Researcher: The target is a four helix bundle protein, or possibly one domain of it: MNDIIVMRNFRELEVWKEGRILVKKTYNLTKILPETERYGLTSQINRCAVSIPANIAEGCGKDSNKDFARFLQMSLGSSYELETHLILCEDLRFIAPEELEPIIDSIQLLQRRIASLIKYNKS

The starting design is an 85-residue minibinder: SESYEALRARARDLYDKVLVQKDFIQISGGDDDDDDEEILHKLMSQFEKAIKEYIKRAKENGDDKEEKDSKQMLQLVKEIRAKHQ

Predicted structure:
Amino acid sequence: MNDIIVMRNFRELEVWKEGRILVKKTYNLTKILPETERYGLTSQINRCAVSIPANIAEGCGKDSNKDFARFLQMSLGSSYELETHLILCEDLRFIAPEELEPIIDSIQLLQRRIASLIKYNKS
Amino acid sequence: SESYEALRARARDLYDKVLVQKDFIQISGGDDDDDDEEILHKLMSQFEKAIKEYIKRAKENGDDKEEKDSKQMLQLVKEIRAKHQ
Repeated sequence: MNDIIVMRNFRELEVWKEGRILVKKTYNLTKILPETERYGLTSQINRCAVSIPANIAEGCGKDSNKDFARFLQMSLGSSYELETHLILCEDLRFIAPEELEPIIDSIQLLQRRIASLIKYNKS
Repeated sequence: SESYEALRARARDLYDKVLVQKDFIQISGGDDDDDDEEILHKLMSQFEKAIKEYIKRAKENGDDKEEKDSKQMLQLVKEIRAKHQ
């Protein structure tokens, strides 16, 4: 009896699917960070990336549109944190600018899509 | 006479709008979705016209990456259309 209605099927959301793709890109990128960052930036970056689709999915389980919007906001916040950490990797010369550009573009695109959904889902 | 770069930008903008509108329909859970589905349908039609023209120009320019990426976008939108009639 899955029925029920209105269970937002997070598996159908394009923002969730794009978040998963972003996680894969992020994990591939952090492989080039120094081993000394295993429990520093590598860990924090990968955690932020995972939080993006995880918060979207968790929001889909909430009873109200307001609670769902809160989880979309948390996902958006995780994306800002991810972007910041990647910029710090450039500042620290761990990652070259040309390697960052594609993933930063992906993050910013996803940010815009999540922000648009937040606006539509305000109650 | 729309430039290659302008056509790319317009097609990408339409793609984003299709994906956001499709997700909005999914998360609204609303039973009153006639207008929302009509909006999605119009966006998909506009996108398909733009992206098909962009694919043609990418092929003419030998821009293999843009051709491949754009065909993947078109395929995704075709799959979305199939689920929304």

Where do they meet?

Modeller: The binder's first helix lies across two parts of the target, one around Arg8 to Val15 and the other a helical stretch from Arg113 to Tyr120. Binder Lys22 forms a salt bridge with target Glu14, while binder Asp23 hydrogen bonds to the backbone of target Glu14 and Val15. Binder Ile27 rests against target Arg8, Leu13, Phe68 and Leu117. Target Arg113 pairs with binder Asp16 and touches binder Leu19 and Val20.

However plausible they seem, all the structures and binding effects here are computed, not measured.

Researcher: Does Q21V/F24V make it a worse binder?

Modeller: No, it is predicted to bind about the same. Binder Gln21 only grazes target Tyr120, and valine there has no lasting contact. At binder position 24, valine meets Tyr120 as phenylalanine does, suggesting that an aromatic ring is unnecessary. The starting sequence remains the working design.

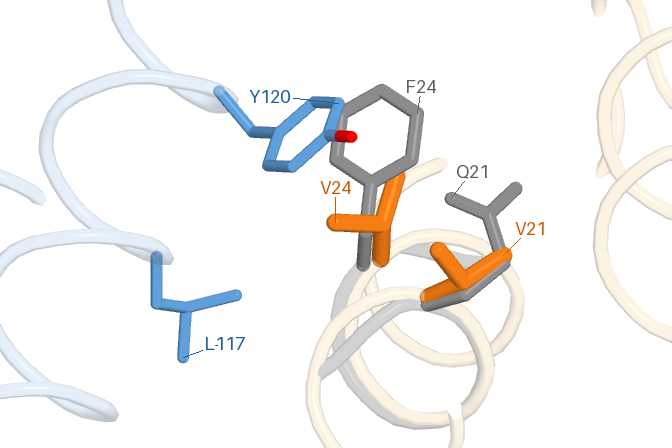
Q21V/F24V near target Leu117 and Tyr120, with old side chains gray, new ones orange and target residues blue. Here and below, any dashes link polar atoms that lie close in one sampled model; a bond that most other predictions lack is treated as absent in the text.

Researcher: Is K22H/I27K an improvement?

Modeller: No, it is a large predicted setback, with no reliable placement on the target. Histidine is shorter than binder Lys22 and mostly neutral, so it probably cannot keep the salt bridge to target Glu14. Binder Lys27 would bring a charge against hydrophobic target Leu13 and Phe68. Either substitution could be responsible.

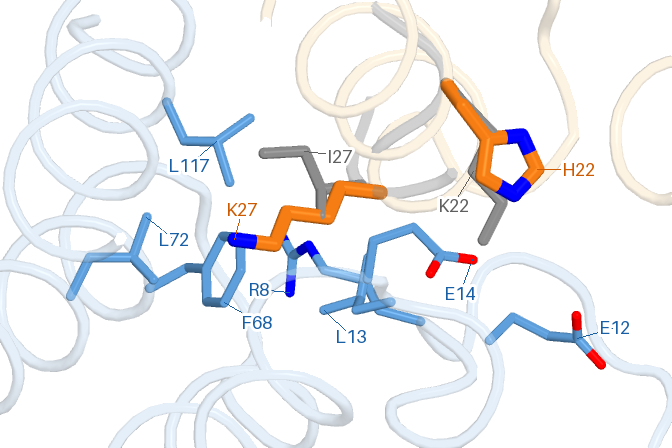
K22H/I27K laid onto the earlier pose, with target Glu12, Leu13, Glu14 and Phe68.

Researcher: Does the binder attach better after D23Q/I27D?

Modeller: No, it is expected to attach far less well, and its position becomes uncertain. The carboxylate of binder Asp23 suits the backbone amides of target Glu14 and Val15, which longer, neutral glutamine may fit poorly. Binder Asp27 also puts a charge where isoleucine has hydrophobic partners.

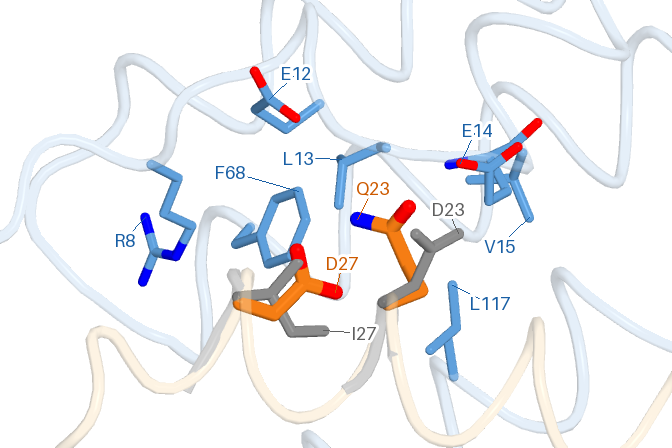
D23Q/I27D laid onto the earlier pose, with target Leu13, Glu14, Val15 and Phe68.

Researcher: Does F24K/Q26V give the target a stronger partner?

Modeller: Yes, a stronger one by prediction, and both substitutions enter the working design. Binder Lys24 still lies against target Tyr120, plausibly through its hydrocarbon stem. Binder Val26 keeps glutamine's contact with target Leu13 and adds Glu12. Elsewhere, target Tyr120 gains binder Ile27 and a hydrogen bond from binder Asp36 but loses binder Val20, while Ile27 leaves target Leu117. Compact valine may suit this spot, though this step cannot separate the two substitutions.

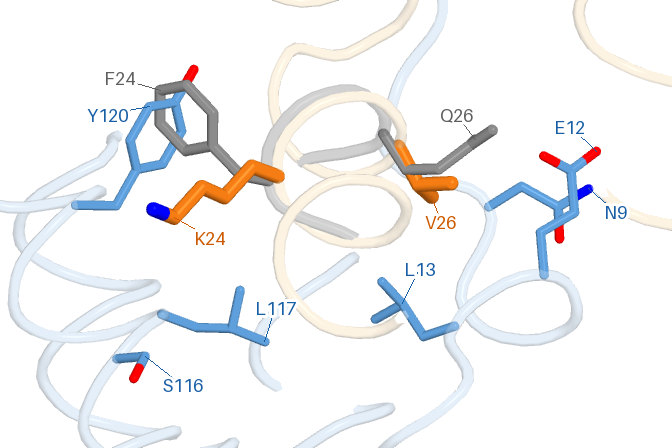
F24K/Q26V with target Glu12, Leu13 and Tyr120.

Researcher: After K24W/I27F, how well does it bind?

Modeller: Less well than the working design, the prediction says. Binder Trp24 keeps target Tyr120 and also reaches Asn121. Binder Phe27 keeps target Phe68, but trades packing with Leu13 and Tyr120 for Arg8 and Asn65. The hydrogen bond from binder Asp36 disappears. The larger rings seem to reach further without fitting better.

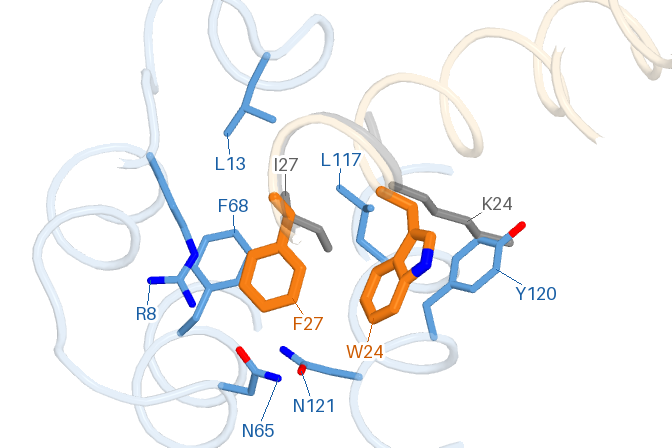
K24W/I27F with target Arg8, Asn65, Phe68, Tyr120 and Asn121.

Researcher: Is binding worse with D23A/I27G?

Modeller: Yes, predicted binding is far worse, and no clear bound arrangement emerges. Alanine cannot make binder Asp23's side-chain hydrogen bonds to the target backbone. Glycine removes the side chain that touches target Leu13, Phe68 and Tyr120, and may also loosen the binder's helix.

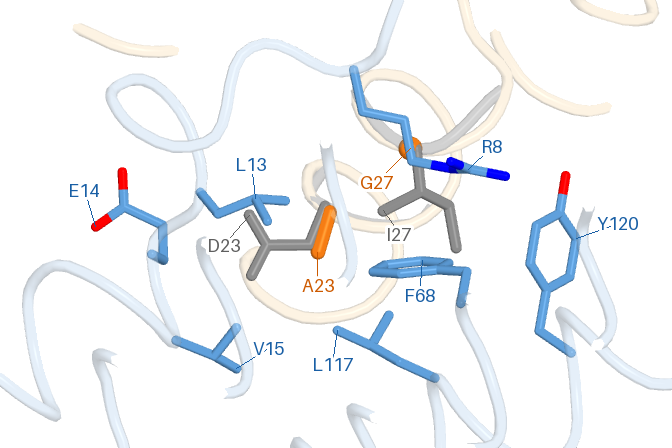
D23A/I27G laid onto the earlier pose, with target Leu13, Glu14, Val15 and Phe68.

Researcher: Does D23F/I27M improve on the working design?

Modeller: No, it is computed to be much worse, without a dependable pose. Methionine keeps binder position 27 hydrophobic, so suspicion falls more on binder Phe23, a bulky ring that cannot replace aspartate's hydrogen bonds to target Glu14 and Val15.

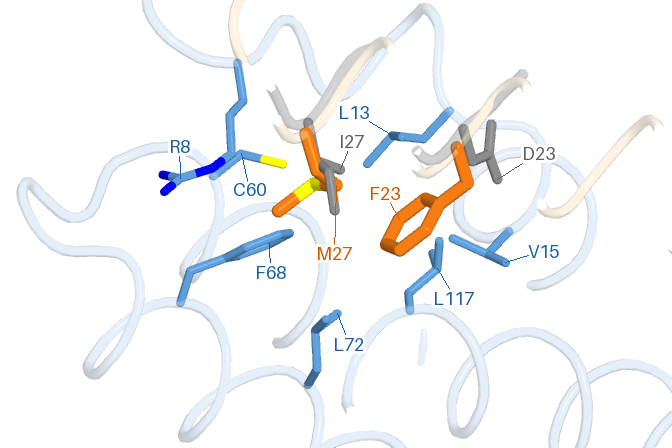
D23F/I27M laid onto the earlier pose, with target Leu13, Val15, Phe68 and Leu117.

Researcher: Does D16Q/K22I help it attach?

Modeller: No, modelled attachment is far poorer, and the binder shifts. Binder Gln16 gives up the salt bridge with target Arg113 and only brushes that residue and Leu109. Binder Ile22 loses both the salt bridge with target Glu14 and lysine's hydrogen bond to the backbone of target Glu12. Little packing replaces those polar links.

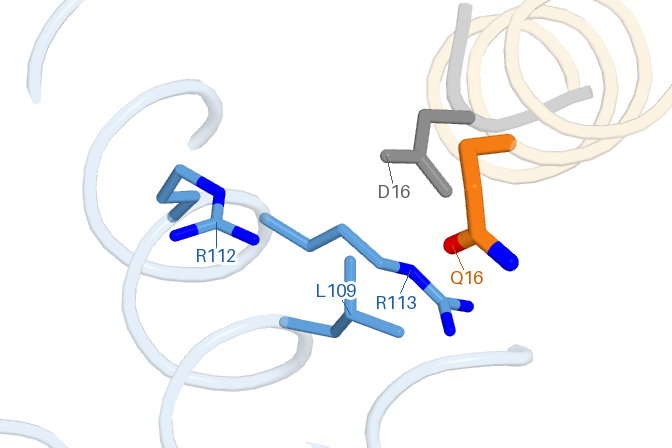
D16Q with target Leu109, Arg112 and Arg113.

Researcher: Is the D16V/E79K variant a stronger partner?

Modeller: Yes, it is predicted to be far stronger, and both substitutions are carried forward. Binder Val16 exchanges the salt bridge with target Arg113 for packing against Arg112 and Arg113, whose long stems offer nonpolar surface. Nearby, binder Arg12 now pairs with target Asp105 and touches Leu109, and binder Asp13 pairs with target Arg112, although target Tyr120 loses binder Ile27 and Asp36.

Binder position 79, in the third helix, has no persistent contact before or after. Valine is thus the likelier cause, but the charge reversal may contribute.

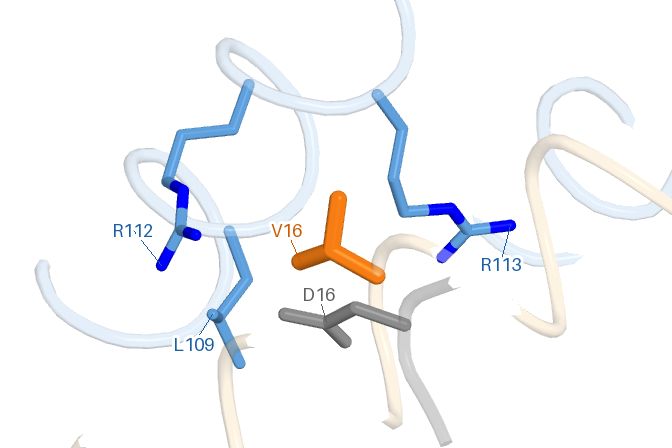
D16V with target Leu109, Arg112 and Arg113.

Researcher: How does it bind after R8Y/V20D?

Modeller: Far less well, by prediction. Binder Arg8 only skims target Asp105, and tyrosine finds no regular partner. Binder Val20 sits against target Arg113 and Ser116, and aspartate there makes a salt bridge to the first and a hydrogen bond to the second. Yet binder Arg12 and Asp13 lose their salt bridges, so the local gain may cost contacts further along the helix.

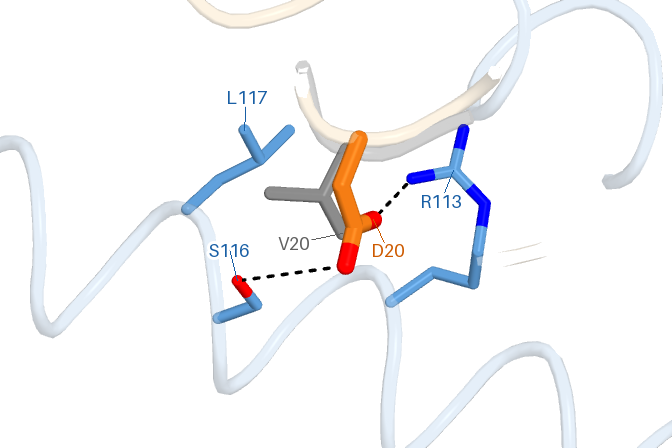
V20D with target Arg113, Ser116 and Leu117.

Researcher: Does K22R/D23Y leave it a worse binder?

Modeller: Yes, far worse in the prediction, which cannot place it with confidence. Arginine preserves the charge of binder Lys22, though with a different shape. Tyrosine is the more drastic substitution, and probably cannot fit where binder Asp23 meets the target backbone.

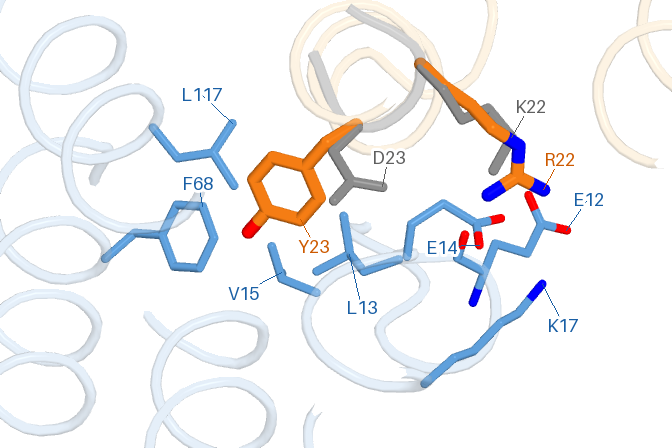
K22R/D23Y laid onto the earlier pose, with target Glu12, Glu14, Val15 and Leu117.

Researcher: Is L19A/V26W an advance?

Modeller: No, predicted binding declines. Binder Ala19 keeps target Arg113 but loses leucine's contact with Glu14. Binder Trp26 leaves target Glu12 and spreads over Arg8, Asn9, Phe10, Leu13 and Cys60, adding hydrogen bonds, while binder Ile27 loses target Leu13. Tryptophan may displace its neighbour, or trimming leucine may outweigh the added surface.

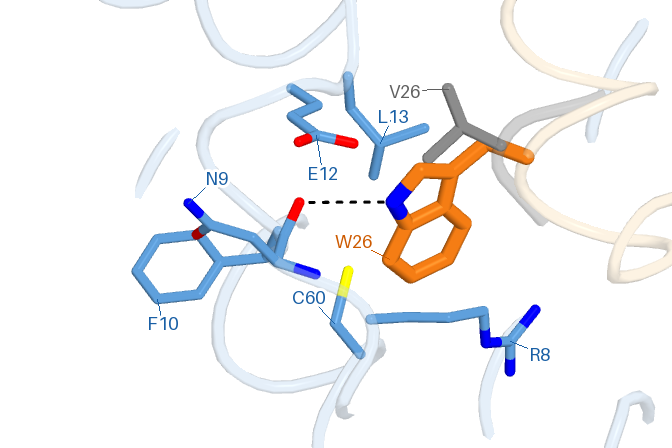
V26W with target Arg8, Asn9, Phe10, Leu13 and Cys60.

Researcher: With R12Y/I27L, does it attach better?

Modeller: No, it is expected to attach about as before, so the working design stays. Binder Tyr12 loses the salt bridge with target Asp105 but still covers Leu109. Binder Leu27 retains target Leu13 and Phe68 and adds Arg8. Both seem tolerated, perhaps because the hydrophobic contacts survive, although a gain could be masking a loss.

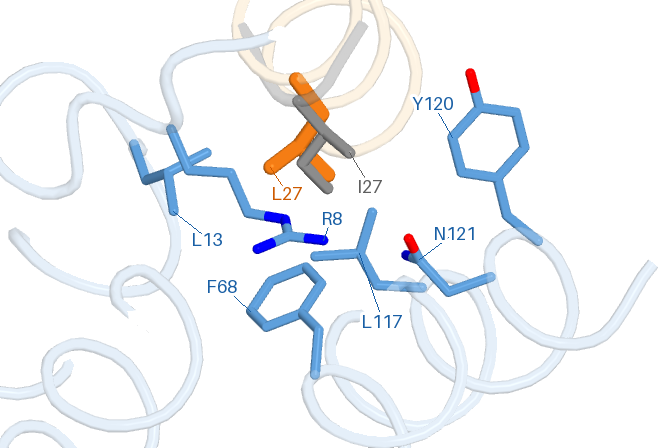
I27L with target Arg8, Leu13 and Phe68.

Researcher: Does the target get a stronger partner from V16T/V26Q?

Modeller: No, a far weaker one, as modelled. Threonine resembles valine in shape but swaps a methyl for a hydroxyl, and binder Thr16 keeps target Arg113 while losing Arg112. Binder Gln26 touches target Glu12 and Leu13, as valine does. Binder Arg12 also comes off target Leu109, and binder Ile80 off target Glu14. Added polarity at either position may weaken the packing.

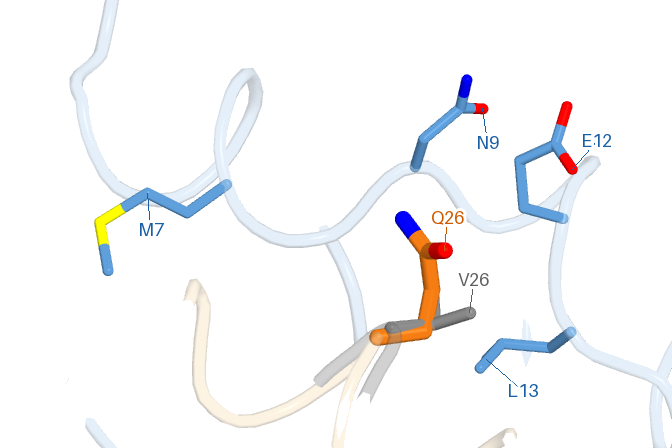
V26Q with target Met7, Asn9, Glu12 and Leu13.

Researcher: How well does the K22M/M73F variant bind?

Modeller: Much less well, according to the prediction. Methionine has much of lysine's length but no charge, and binder Met22 loses the links to target Glu12 and Glu14. Binder position 73, in the third helix, hardly reaches target Leu109 with either side chain. The missing amino group is the likelier explanation.

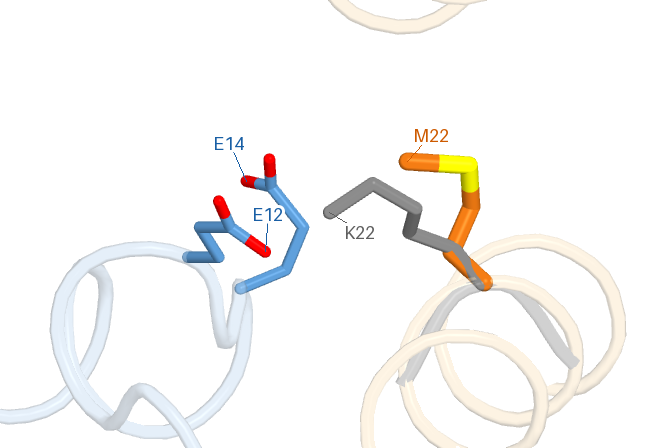
K22M with target Glu12 and Glu14.

Researcher: Is it a worse binder after V20D/V26R?

Modeller: Yes, it is computed to bind far worse. Binder Asp20 pairs with target Arg113 and binder Arg26 with target Glu12, but both lose the packing of the valines. Binder Arg12 lets go of target Asp105 and Leu109, and binder Val16 of target Arg112. The new salt bridges may not repay those losses and the cost of taking charges out of water.

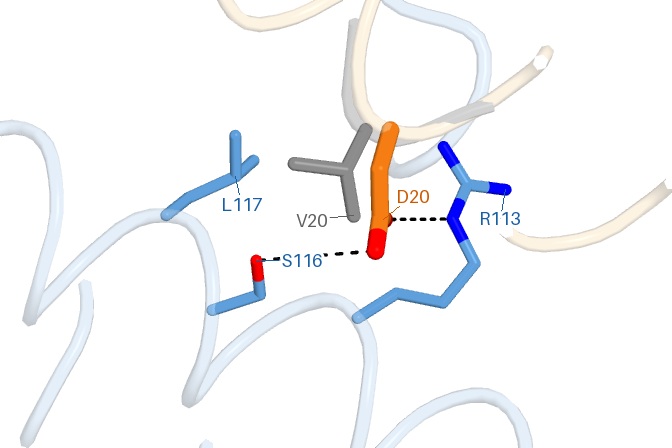
V20D beside target Arg113, Ser116 and Leu117.

Researcher: Is R12F/V20D an improvement on the working design?

Modeller: No, predicted binding falls sharply. Binder Phe12 holds neither of arginine's partners, target Asp105 and Leu109. Binder Asp20 and Asp23 both pair with target Arg113, while binder Asp13 and Val16 lose their arginine contacts. Each step containing Asp20 shows a similar rearrangement, suggesting that an acid here disrupts the neighbouring patch.

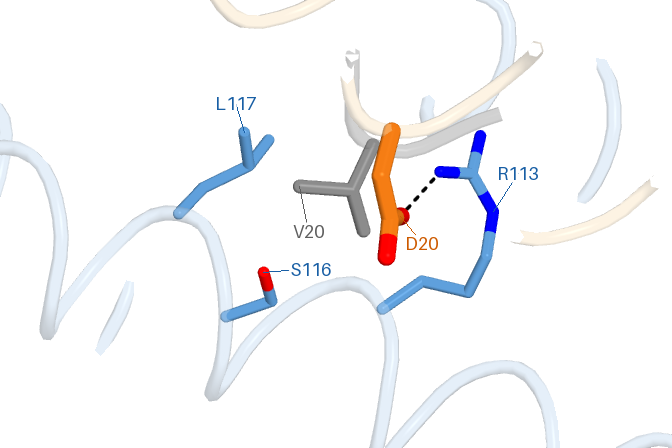
V20D near target Arg113, Ser116 and Leu117.

Researcher: Does it attach better with K22I/K78E?

Modeller: No, it is predicted to attach far less well, with no trustworthy pose. Binder Lys78 has no stable target contact to lose, which points toward binder Ile22 and its inability to bond with target Glu12 and Glu14. An indirect effect of the charge reversal remains possible.

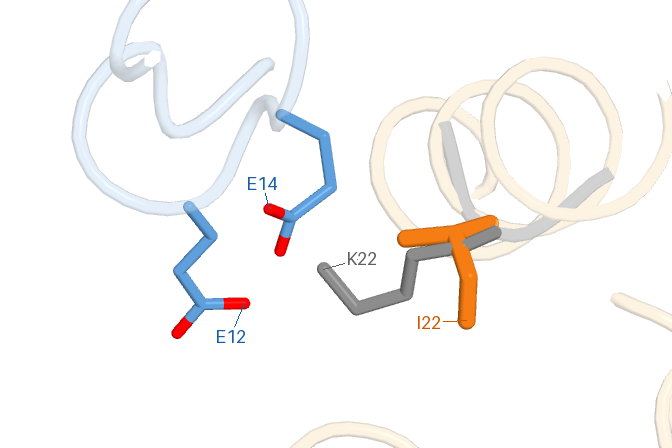
K22I laid onto the earlier pose, with target Glu12 and Glu14.

Researcher: Does R12Y/V26Q make a stronger partner?

Modeller: No, a weaker one is predicted. Binder Tyr12 keeps target Leu109 without the Asp105 salt bridge, and binder Gln26 keeps target Glu12 and Leu13. Binder Lys22 also comes near the like charge of target Lys17. Since Tyr12 is tolerated alongside Leu27, glutamine looks the likelier liability, though its own contacts do not explain why.

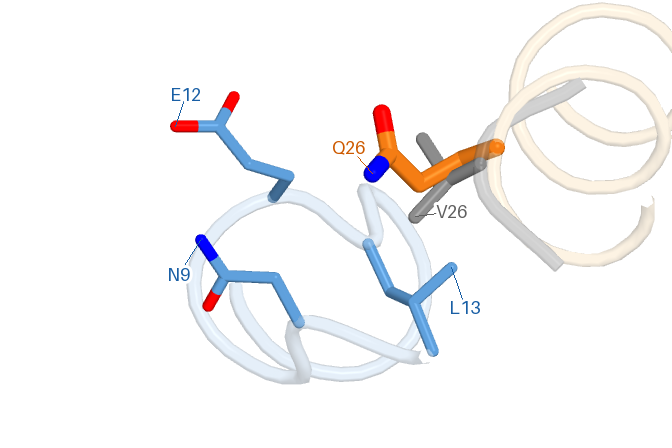
V26Q with target Asn9, Glu12 and Leu13.

Researcher: Which design comes out best overall?

Modeller: The one carrying D16V/F24K/Q26V/E79K, which has a confidently modelled interface and is predicted to bind far better than the start: SESYEALRARARDLYVKVLVQKDKIVISGGDDDDDDEEILHKLMSQFEKAIKEYIKRAKENGDDKEEKDSKQMLQLVKKIRAKHQ

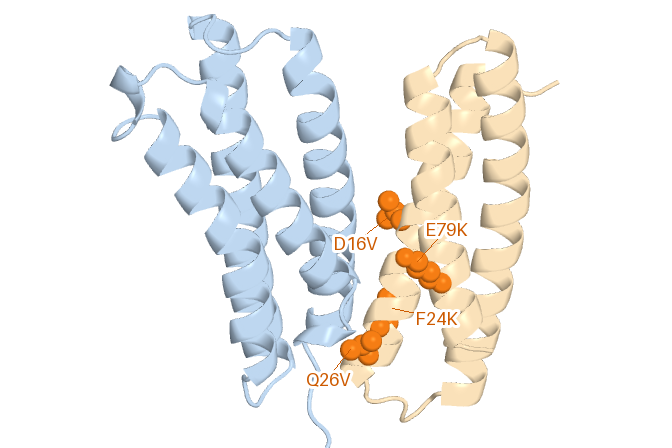
The final complex, with the target pale blue, the binder pale orange and side chains that differ from the start as orange spheres.

Researcher: What does this target want from a binder?

Modeller: The predictions favor a helix with a polar anchor flanked by modest hydrophobic side chains, though the substitutions come in pairs, so individual roles are inferred. The anchor is binder Lys22, which engages target Glu14 and the Glu12 backbone, together with binder Asp23, which bonds to the backbone of target Glu14 and Val15. Every variant replacing either is predicted to bind far worse.

On one side, the predictions favor binder Val16, Leu19 and Val20 around target Arg113, with salt bridges beyond them from binder Arg12 and Asp13 to target Asp105 and Arg112. On the other, they favor binder Val26 against target Leu13, and isoleucine or leucine at binder position 27 against target Leu13 and Phe68. Binder position 24 is more permissive, meeting target Tyr120 with varied side chains.

They argue against aspartate at binder position 20, polar replacements for the valines at 16 and 26, charge or glycine at 27, and large rings at 26 or 27. Even beside a charged target residue, they tend to favor compact nonpolar packing at 16, 20 and 26 over another salt bridge.